# Side-chain edits in a minibinder against endonuclease C19F8.04c

The target, probable endonuclease C19F8.04c from Schizosaccharomyces, had the sequence: MQESQYKEKAIIGTGLITTSIGGFFFLRRFRRISNASTIPKNYLNNSTVENRKYKTMFGYVTRVGDGDNFRFYHTPGGRLLGWHWLRKVPCSRSDLSNETISVRLAGIDAPESAHFGKQEQPYALEAKEFLHNKLYHKSVRIIPLKIDRYARLVAGVQYYPIPHFFWKKDIGPQMIRKGLAVVYEGSDGVFCPTKKECLLALEIVAKKKKLSLWSQGKKLILPSVYKRGV

The starting design, an 85-residue helical minibinder, had the sequence: SLSEEEQEDLEDELQDTIENLDELILNYARFAKAVKDNDDDDDSADGADSEENREAAEKVMRKFFKKFKKLFIKLFSLIAKLAAQ

Co-folded model of the target and the binder:
Amino acid sequence: MQESQYKEKAIIGTGLITTSIGGFFFLRRFRRISNASTIPKNYLNNSTVENRKYKTMFGYVTRVGDGDNFRFYHTPGGRLLGWHWLRKVPCSRSDLSNETISVRLAGIDAPESAHFGKQEQPYALEAKEFLHNKLYHKSVRIIPLKIDRYARLVAGVQYYPIPHFFWKKDIGPQMIRKGLAVVYEGSDGVFCPTKKECLLALEIVAKKKKLSLWSQGKKLILPSVYKRGV
Amino acid sequence: SLSEEEQEDLEDELQDTIENLDELILNYARFAKAVKDNDDDDDSADGADSEENREAAEKVMRKFFKKFKKLFIKLFSLIAKLAAQ
């Protein structure tokens, strides 16, 4: 009789300790990050280190800007931690102001969309639509790499395609494979999770197949050249 | 007994596992909706195409539950390791 009561108290005590540890972990690890400037330094992965486990951020894509950038609402722990049902992601642009991180796809350069004084590059809409169809209003996992001079988070972006949702795909290589982006040429380029050499190999294949951007022949203006020559 | 680095790696892995479970559940729900929508449109198709689609869907469902079980077991293993601190 006393042994049964002692065991019951031990089980209850173990449950309380486990719950308290879980609560502490939740408060520390699942804090939402609302902008790029507040991302802890240890979240930024070193893209030159060998293939090891990357730190990631989990969030919701609220807007696709063009073929190589989007707005990301950080939702740590996802739906299991109450996102989208207990803790709502704002729907309106005004409520999202200063609540999203501007993410730039690592390692690629997409055709530029139309903006003040500039015409849209050929295939800019196709590149944007590809990214939009894959990411818009979906939860994605990103691999933070660095903050660029425009206060954007340069990151690798992974998703699970339907119906093959058991294999993660890096979205950058998919755009290169379709000729909807080119490999980033700047000296400040970072390449993760897909290495630059792999992206260049995919680009060569897309060129040989004359896909999308590469179908333009001599009329092709690379995104980096277009941005400089306006 | 675990170093600060080792504990941080376990915490990262626990967070990843929680988020991987979320991704798996959500993607299965999208798949199940797509299968249901196809079955609703399938009342004029021949039986061979309908059965082939159902067999493919059952294969995906078995893969889902296998993956879900693996992640669920991993989740509790990680919680136990951190609680042993």

The site on the target combined basic residues (Arg29, Lys53, Lys55, Arg141), the strand residue Phe58, a loop through Gly77, Gly78, Arg79 and Leu80, and an aromatic-rich loop from Tyr160 to Phe166. The binder's first helix lay along this surface, while its second reached the aromatic loop. Each mutant was compared with the reference, the best design up to that point. All structures and changes in binding were predicted, and none was measured.

## 1. N27D

Binder Asn27, in the first helix, rested against target Tyr160 and Phe165. The predicted effect of N27D on binding was a reduction. Aspartate touched Phe165 but lost Tyr160, suggesting that a charge suited this aromatic setting less well than a neutral amide.

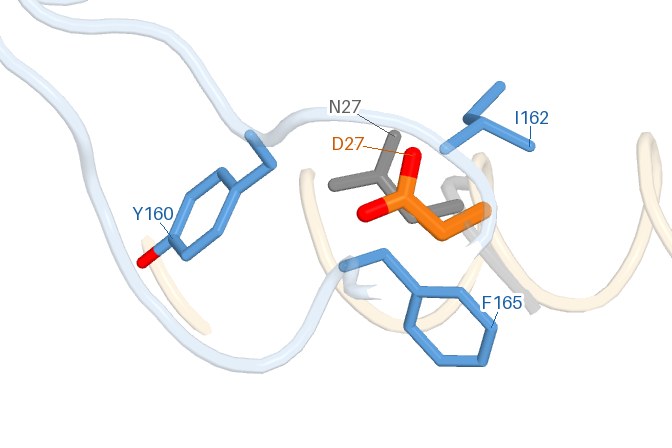
N27D beside target Tyr160, Ile162 and Phe165, with the old side chain gray, the new one orange and target residues blue. Throughout, dashed lines are the polar contacts of just the one model drawn; only those that persist from model to model count as bonds in the text.

## 2. K67S

Binder Lys67, in the second helix, lay against target Phe166. K67S left a weaker predicted binder. Serine only grazed the ring, perhaps for want of lysine's long aliphatic stem, although contacts also shifted along the first helix.

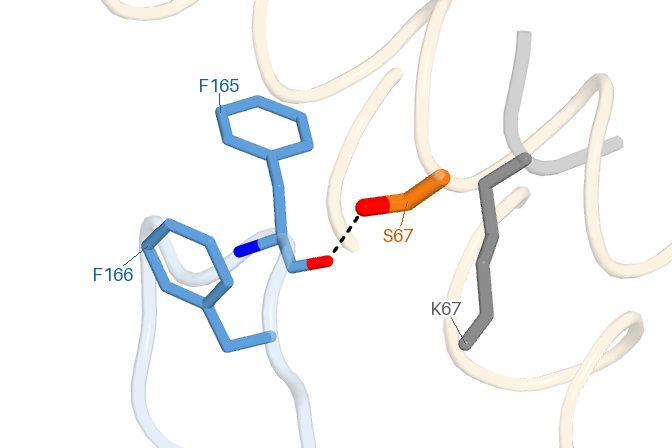
K67S with target Phe165 and Phe166.

## 3. L14A

Binder Leu14, in the first helix, had no lasting contact with the target. When L14A was evaluated, the prediction was neutral. Alanine made no steady contact either, so this side chain apparently contributed little.

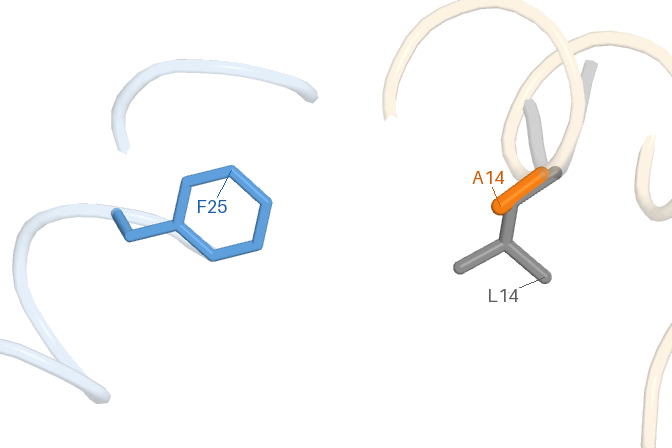
L14A with target Phe25.

## 4. E23Y

Binder Glu23, in the first helix, touched target Phe58 and Tyr160 and formed a salt bridge with Arg141. The computed effect of E23Y was neutral. Tyrosine met only Tyr160 and, through a hydrogen bond, the backbone of target Pro161. Either the new bond compensated or the salt bridge had mattered little.

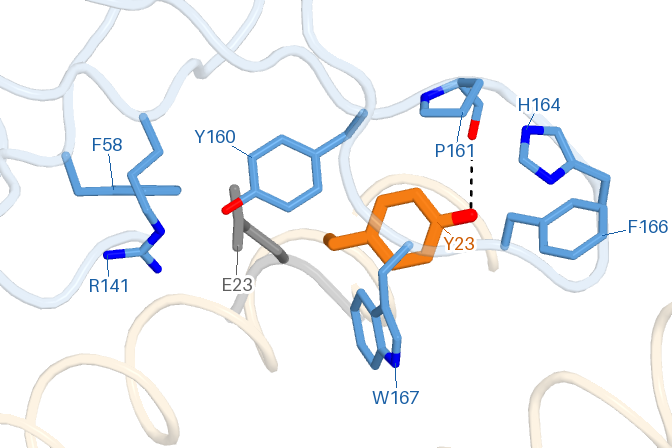
E23Y among target Phe58, Arg141, Tyr160 and Pro161.

## 5. E23K

E23K reversed the charge of the same glutamate, which paired with target Arg141. The edit left a far weaker predicted binder. The mutant could not be placed reliably on the target, plausibly because lysine and Arg141 repelled each other.

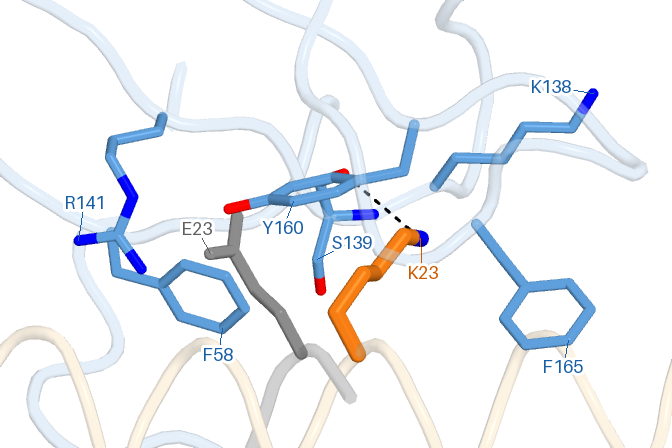
E23K among target Phe58, Lys138, Arg141 and Tyr160.

## 6. K63M

Binder Lys63, in the second helix, leaned on target Phe166. The prediction for K63M was neutral. Methionine kept that contact and also reached target Trp167, suggesting that a long side chain served here with or without a charge.

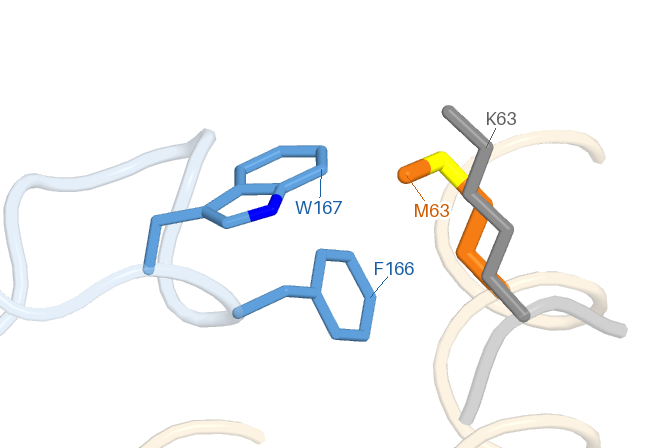
K63M with target Phe166 and Trp167.

## 7. E8P

Binder Glu8, early in the first helix, hydrogen-bonded to target Asn42. The modelled effect of E8P on binding was neutral. Proline held no steady contact and the binder shifted, so this peripheral bond seemed dispensable.

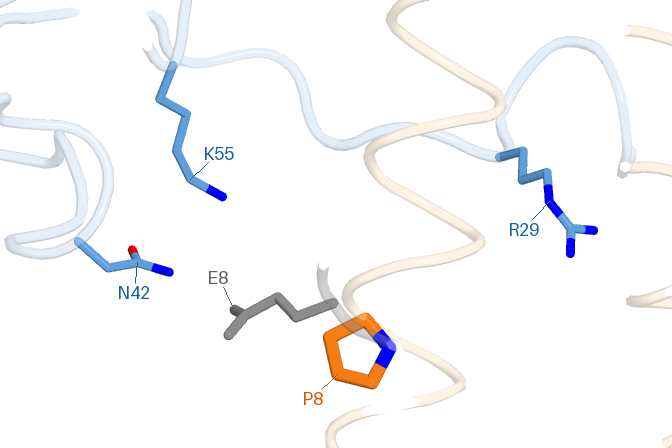
E8P with target Arg29, Asn42 and Lys55.

## 8. F31Y

Binder Phe31, in the first helix, sat against target Pro163 and Phe165. F31Y gave a stronger predicted binder and became the reference. Tyrosine kept both partners, as aromatic rings readily do with proline and phenylalanine, but the contacts did not explain the gain.

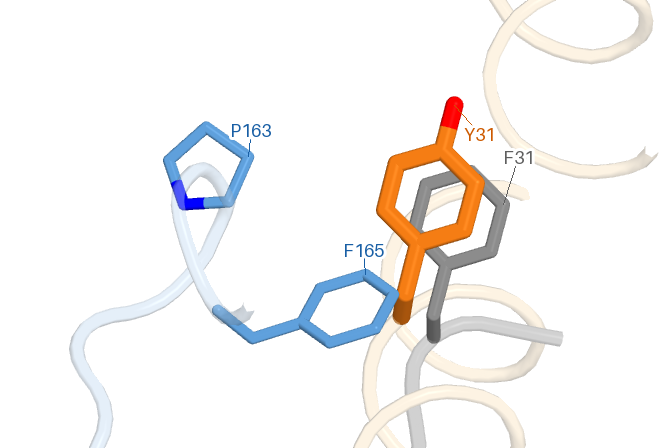
F31Y with target Pro163 and Phe165.

## 9. E23H

In the new reference, binder Glu23 touched target Phe58, hydrogen-bonded to Tyr160 and paired with Arg141. The prediction for E23H was unfavorable. Histidine retained only Tyr160, and binder Asn27 lost its own contact with that residue, so the ring may have fitted poorly.

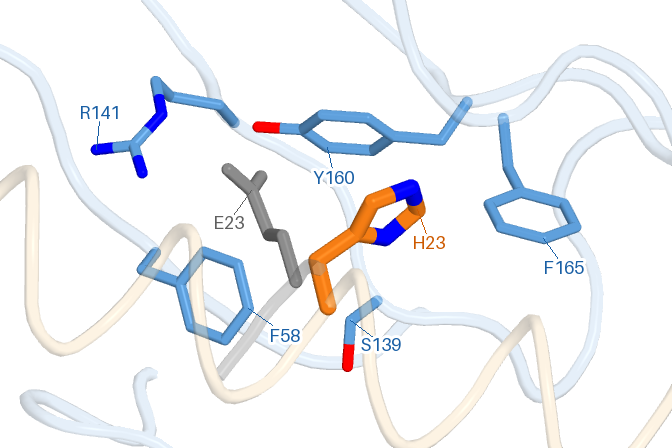
E23H among target Phe58, Arg141 and Tyr160.

## 10. L26F and A56Y

Binder Leu26, in the first helix, touched target Arg79, while Ala56, in the second, had no steady partner. The predicted effect of L26F with A56Y was an improvement, and both were carried forward. Binder Phe26 lay against Arg79, and Tyr56 brushed target His164, Phe165 and Phe166. Binder Asp22 also gained a salt bridge to Arg79 and a hydrogen bond to the backbone of target Leu80. A cation–π interaction with the arginine may have helped, but neither edit could be credited alone.

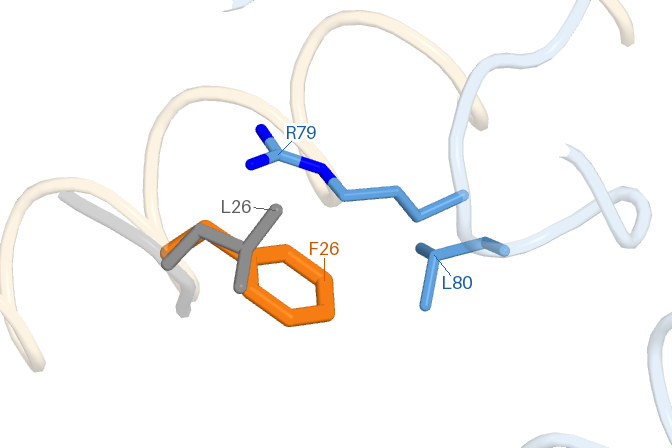
L26F with target Arg79 and Leu80, the old binder superimposed on the new pose.

## 11. E23Y

Binder Glu23 now bridged target Arg141 and Lys168 while touching Phe58 and Tyr160. On this background, E23Y left a weaker predicted binder. Tyrosine contacted target Phe58, Ser139 and Tyr160, hydrogen-bonding to the backbone of the last, but both salt bridges went, as did the one between binder Asp22 and target Arg79. The ring may have been harder to accommodate here than in mutant 4.

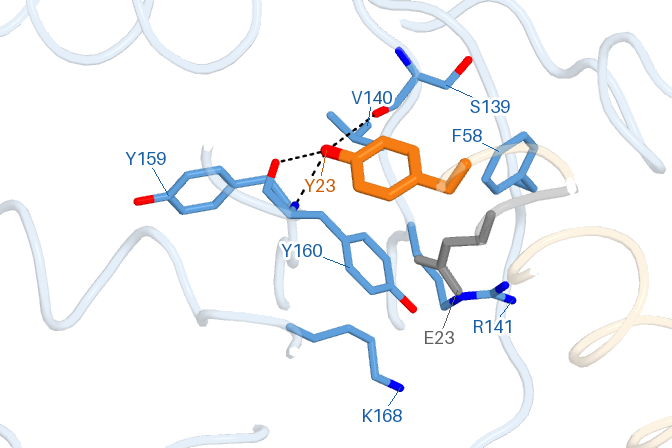
E23Y among target Phe58, Ser139, Arg141, Tyr160 and Lys168.

## 12. E19P and F26L

Binder Glu19, in the middle of the first helix, touched target Phe58, hydrogen-bonded to the Gly77 backbone and paired with Arg141; binder Phe26 covered target Arg79. The prediction for E19P with F26L was strongly unfavorable. Proline kept only Phe58, and leucine scarcely reached Arg79. Proline probably disturbed the helix as well as removing polar bonds, although the two edits were not separated.

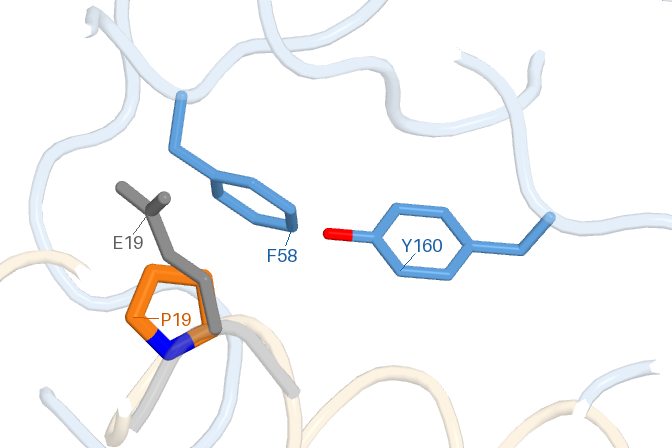
E19P with target Phe58 and Tyr160, the old binder superimposed on the new pose.

## 13. E11M

Binder Glu11, in the first helix, only skimmed target Phe30. The computed effect of E11M was neutral. Methionine settled against target Phe26 and Arg29, but extra contact at this edge apparently added little.

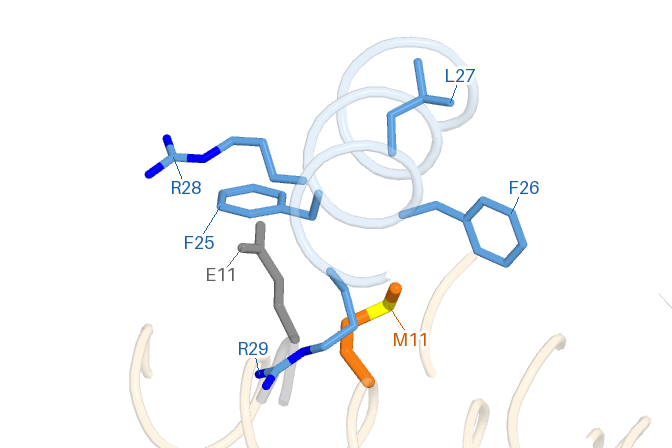
E11M with target Phe25, Phe26, Arg28 and Arg29.

## 14. L24A and K74L

Binder Leu24, in the first helix, touched target Phe166, and Lys74, in the second, lay near the similarly charged target Lys53. L24A with K74L left a weaker predicted binder. Alanine still reached Phe166, while Leu74 had no steady partner. Any relief of repulsion may have been outweighed by the smaller hydrophobic surface at position 24, but the cause was not isolated.

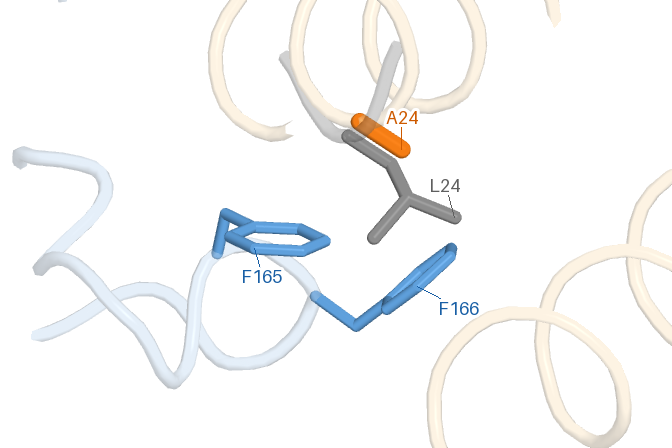
L24A with target Phe165 and Phe166, the old binder superimposed on the new pose.

## 15. I18R and F26Y

Binder Ile18, in the first helix, rested on target Gly77, and binder Phe26 on target Arg79. The prediction for I18R with F26Y was strongly unfavorable. No dependable binding arrangement emerged. A long, charged arginine in place of a hydrophobic contact was the likelier cause, although the added hydroxyl could not be excluded.

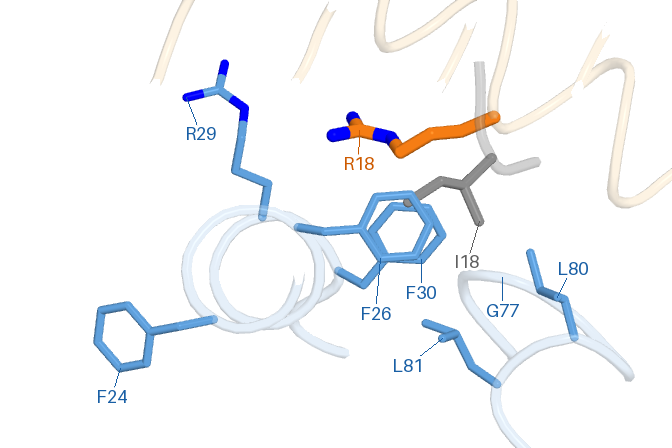
I18R among target Arg29, Phe30, Gly77 and Leu80.

## 16. D22Y

Binder Asp22, in the first helix, touched target Phe58 and Gly78, accepted backbone hydrogen bonds from Arg79 and Leu80, and formed a salt bridge with Arg79. The predicted effect of D22Y was a reduction in binding. Tyrosine lay against Arg79 and Leu80 without those polar bonds, which probably required a short carboxylate tucked into the loop.

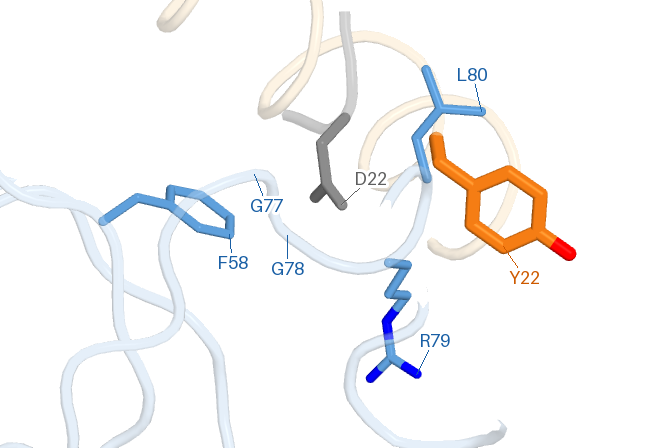
D22Y with target Phe58, Gly77, Gly78, Arg79 and Leu80.

## 17. E23A

Binder Glu23 still paired with target Arg141 and Lys168 and touched Phe58 and Tyr160. E23A gave a stronger predicted binder and became the reference. Alanine gave up both salt bridges but kept both aromatic partners, and binder Leu24 gained target Phe165. Since tyrosine, histidine and lysine had never helped, small size seemed more valuable here than a negative charge, perhaps by letting the helix sit more comfortably.

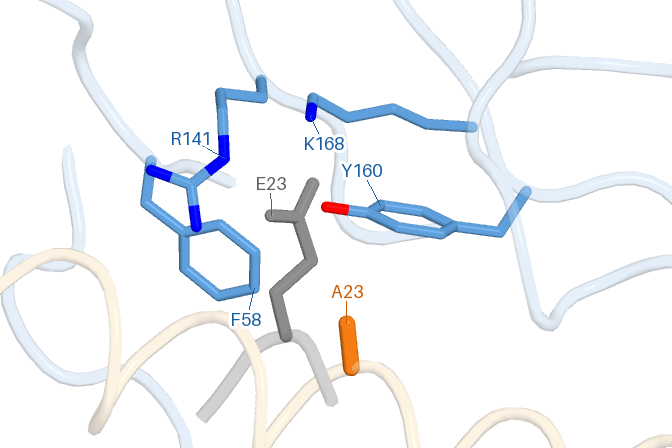
E23A among target Phe58, Arg141, Tyr160 and Lys168.

## 18. Q15A and D16E

In the first helix, binder Gln15 hydrogen-bonded to target Arg29 and touched Phe30, while Asp16 paired with target Arg141. The prediction for Q15A with D16E was neutral. Alanine retained Phe30, and glutamate switched to target Lys53, suggesting that this basic surface offered interchangeable partners.

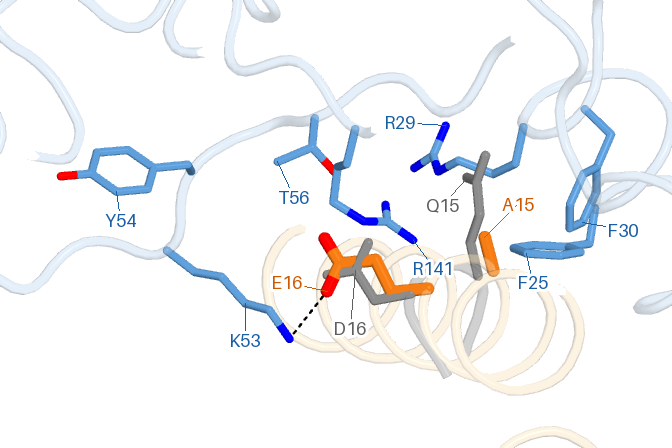
Q15A and D16E with target Arg29, Phe30, Lys53 and Arg141.

## The final design and the demands of the site

The best design was mutant 17, which carried E23A, L26F, F31Y and A56Y: SLSEEEQEDLEDELQDTIENLDALIFNYARYAKAVKDNDDDDDSADGADSEENREYAEKVMRKFFKKFKKLFIKLFSLIAKLAAQ

It was predicted to bind far better than the starting design, with a confidently modelled interface.

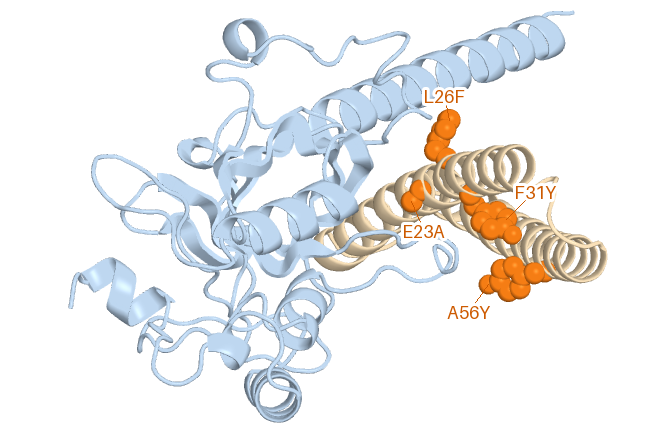
The final complex, with the target pale blue, the binder pale orange and side chains that differ from the start as orange spheres.

The predictions favored two acidic anchors in the binder's first helix: Asp22 against the backbone of target Arg79 and Leu80, and, on less direct evidence, Glu19 between target Gly77 and Arg141. Beside them, binder position 23 did best with alanine against target Phe58 and Tyr160.

Along the target's aromatic loop, the predictions favored neutral Asn27, Tyr31 and a long side chain at binder position 67, with either lysine or methionine at 63. Binder Phe26 and Tyr56 were supported as a pair, and hydrophobic Ile18 and Leu24 only by double mutants. Binder positions 8, 11 and 14–16 tolerated the edits tried.

The predictions argued against a positive charge or a ring at binder position 23, a bulky replacement for Asp22, an acid at 27 and a short side chain at 67. With less certainty, they also disfavored proline at 19 and arginine at 18.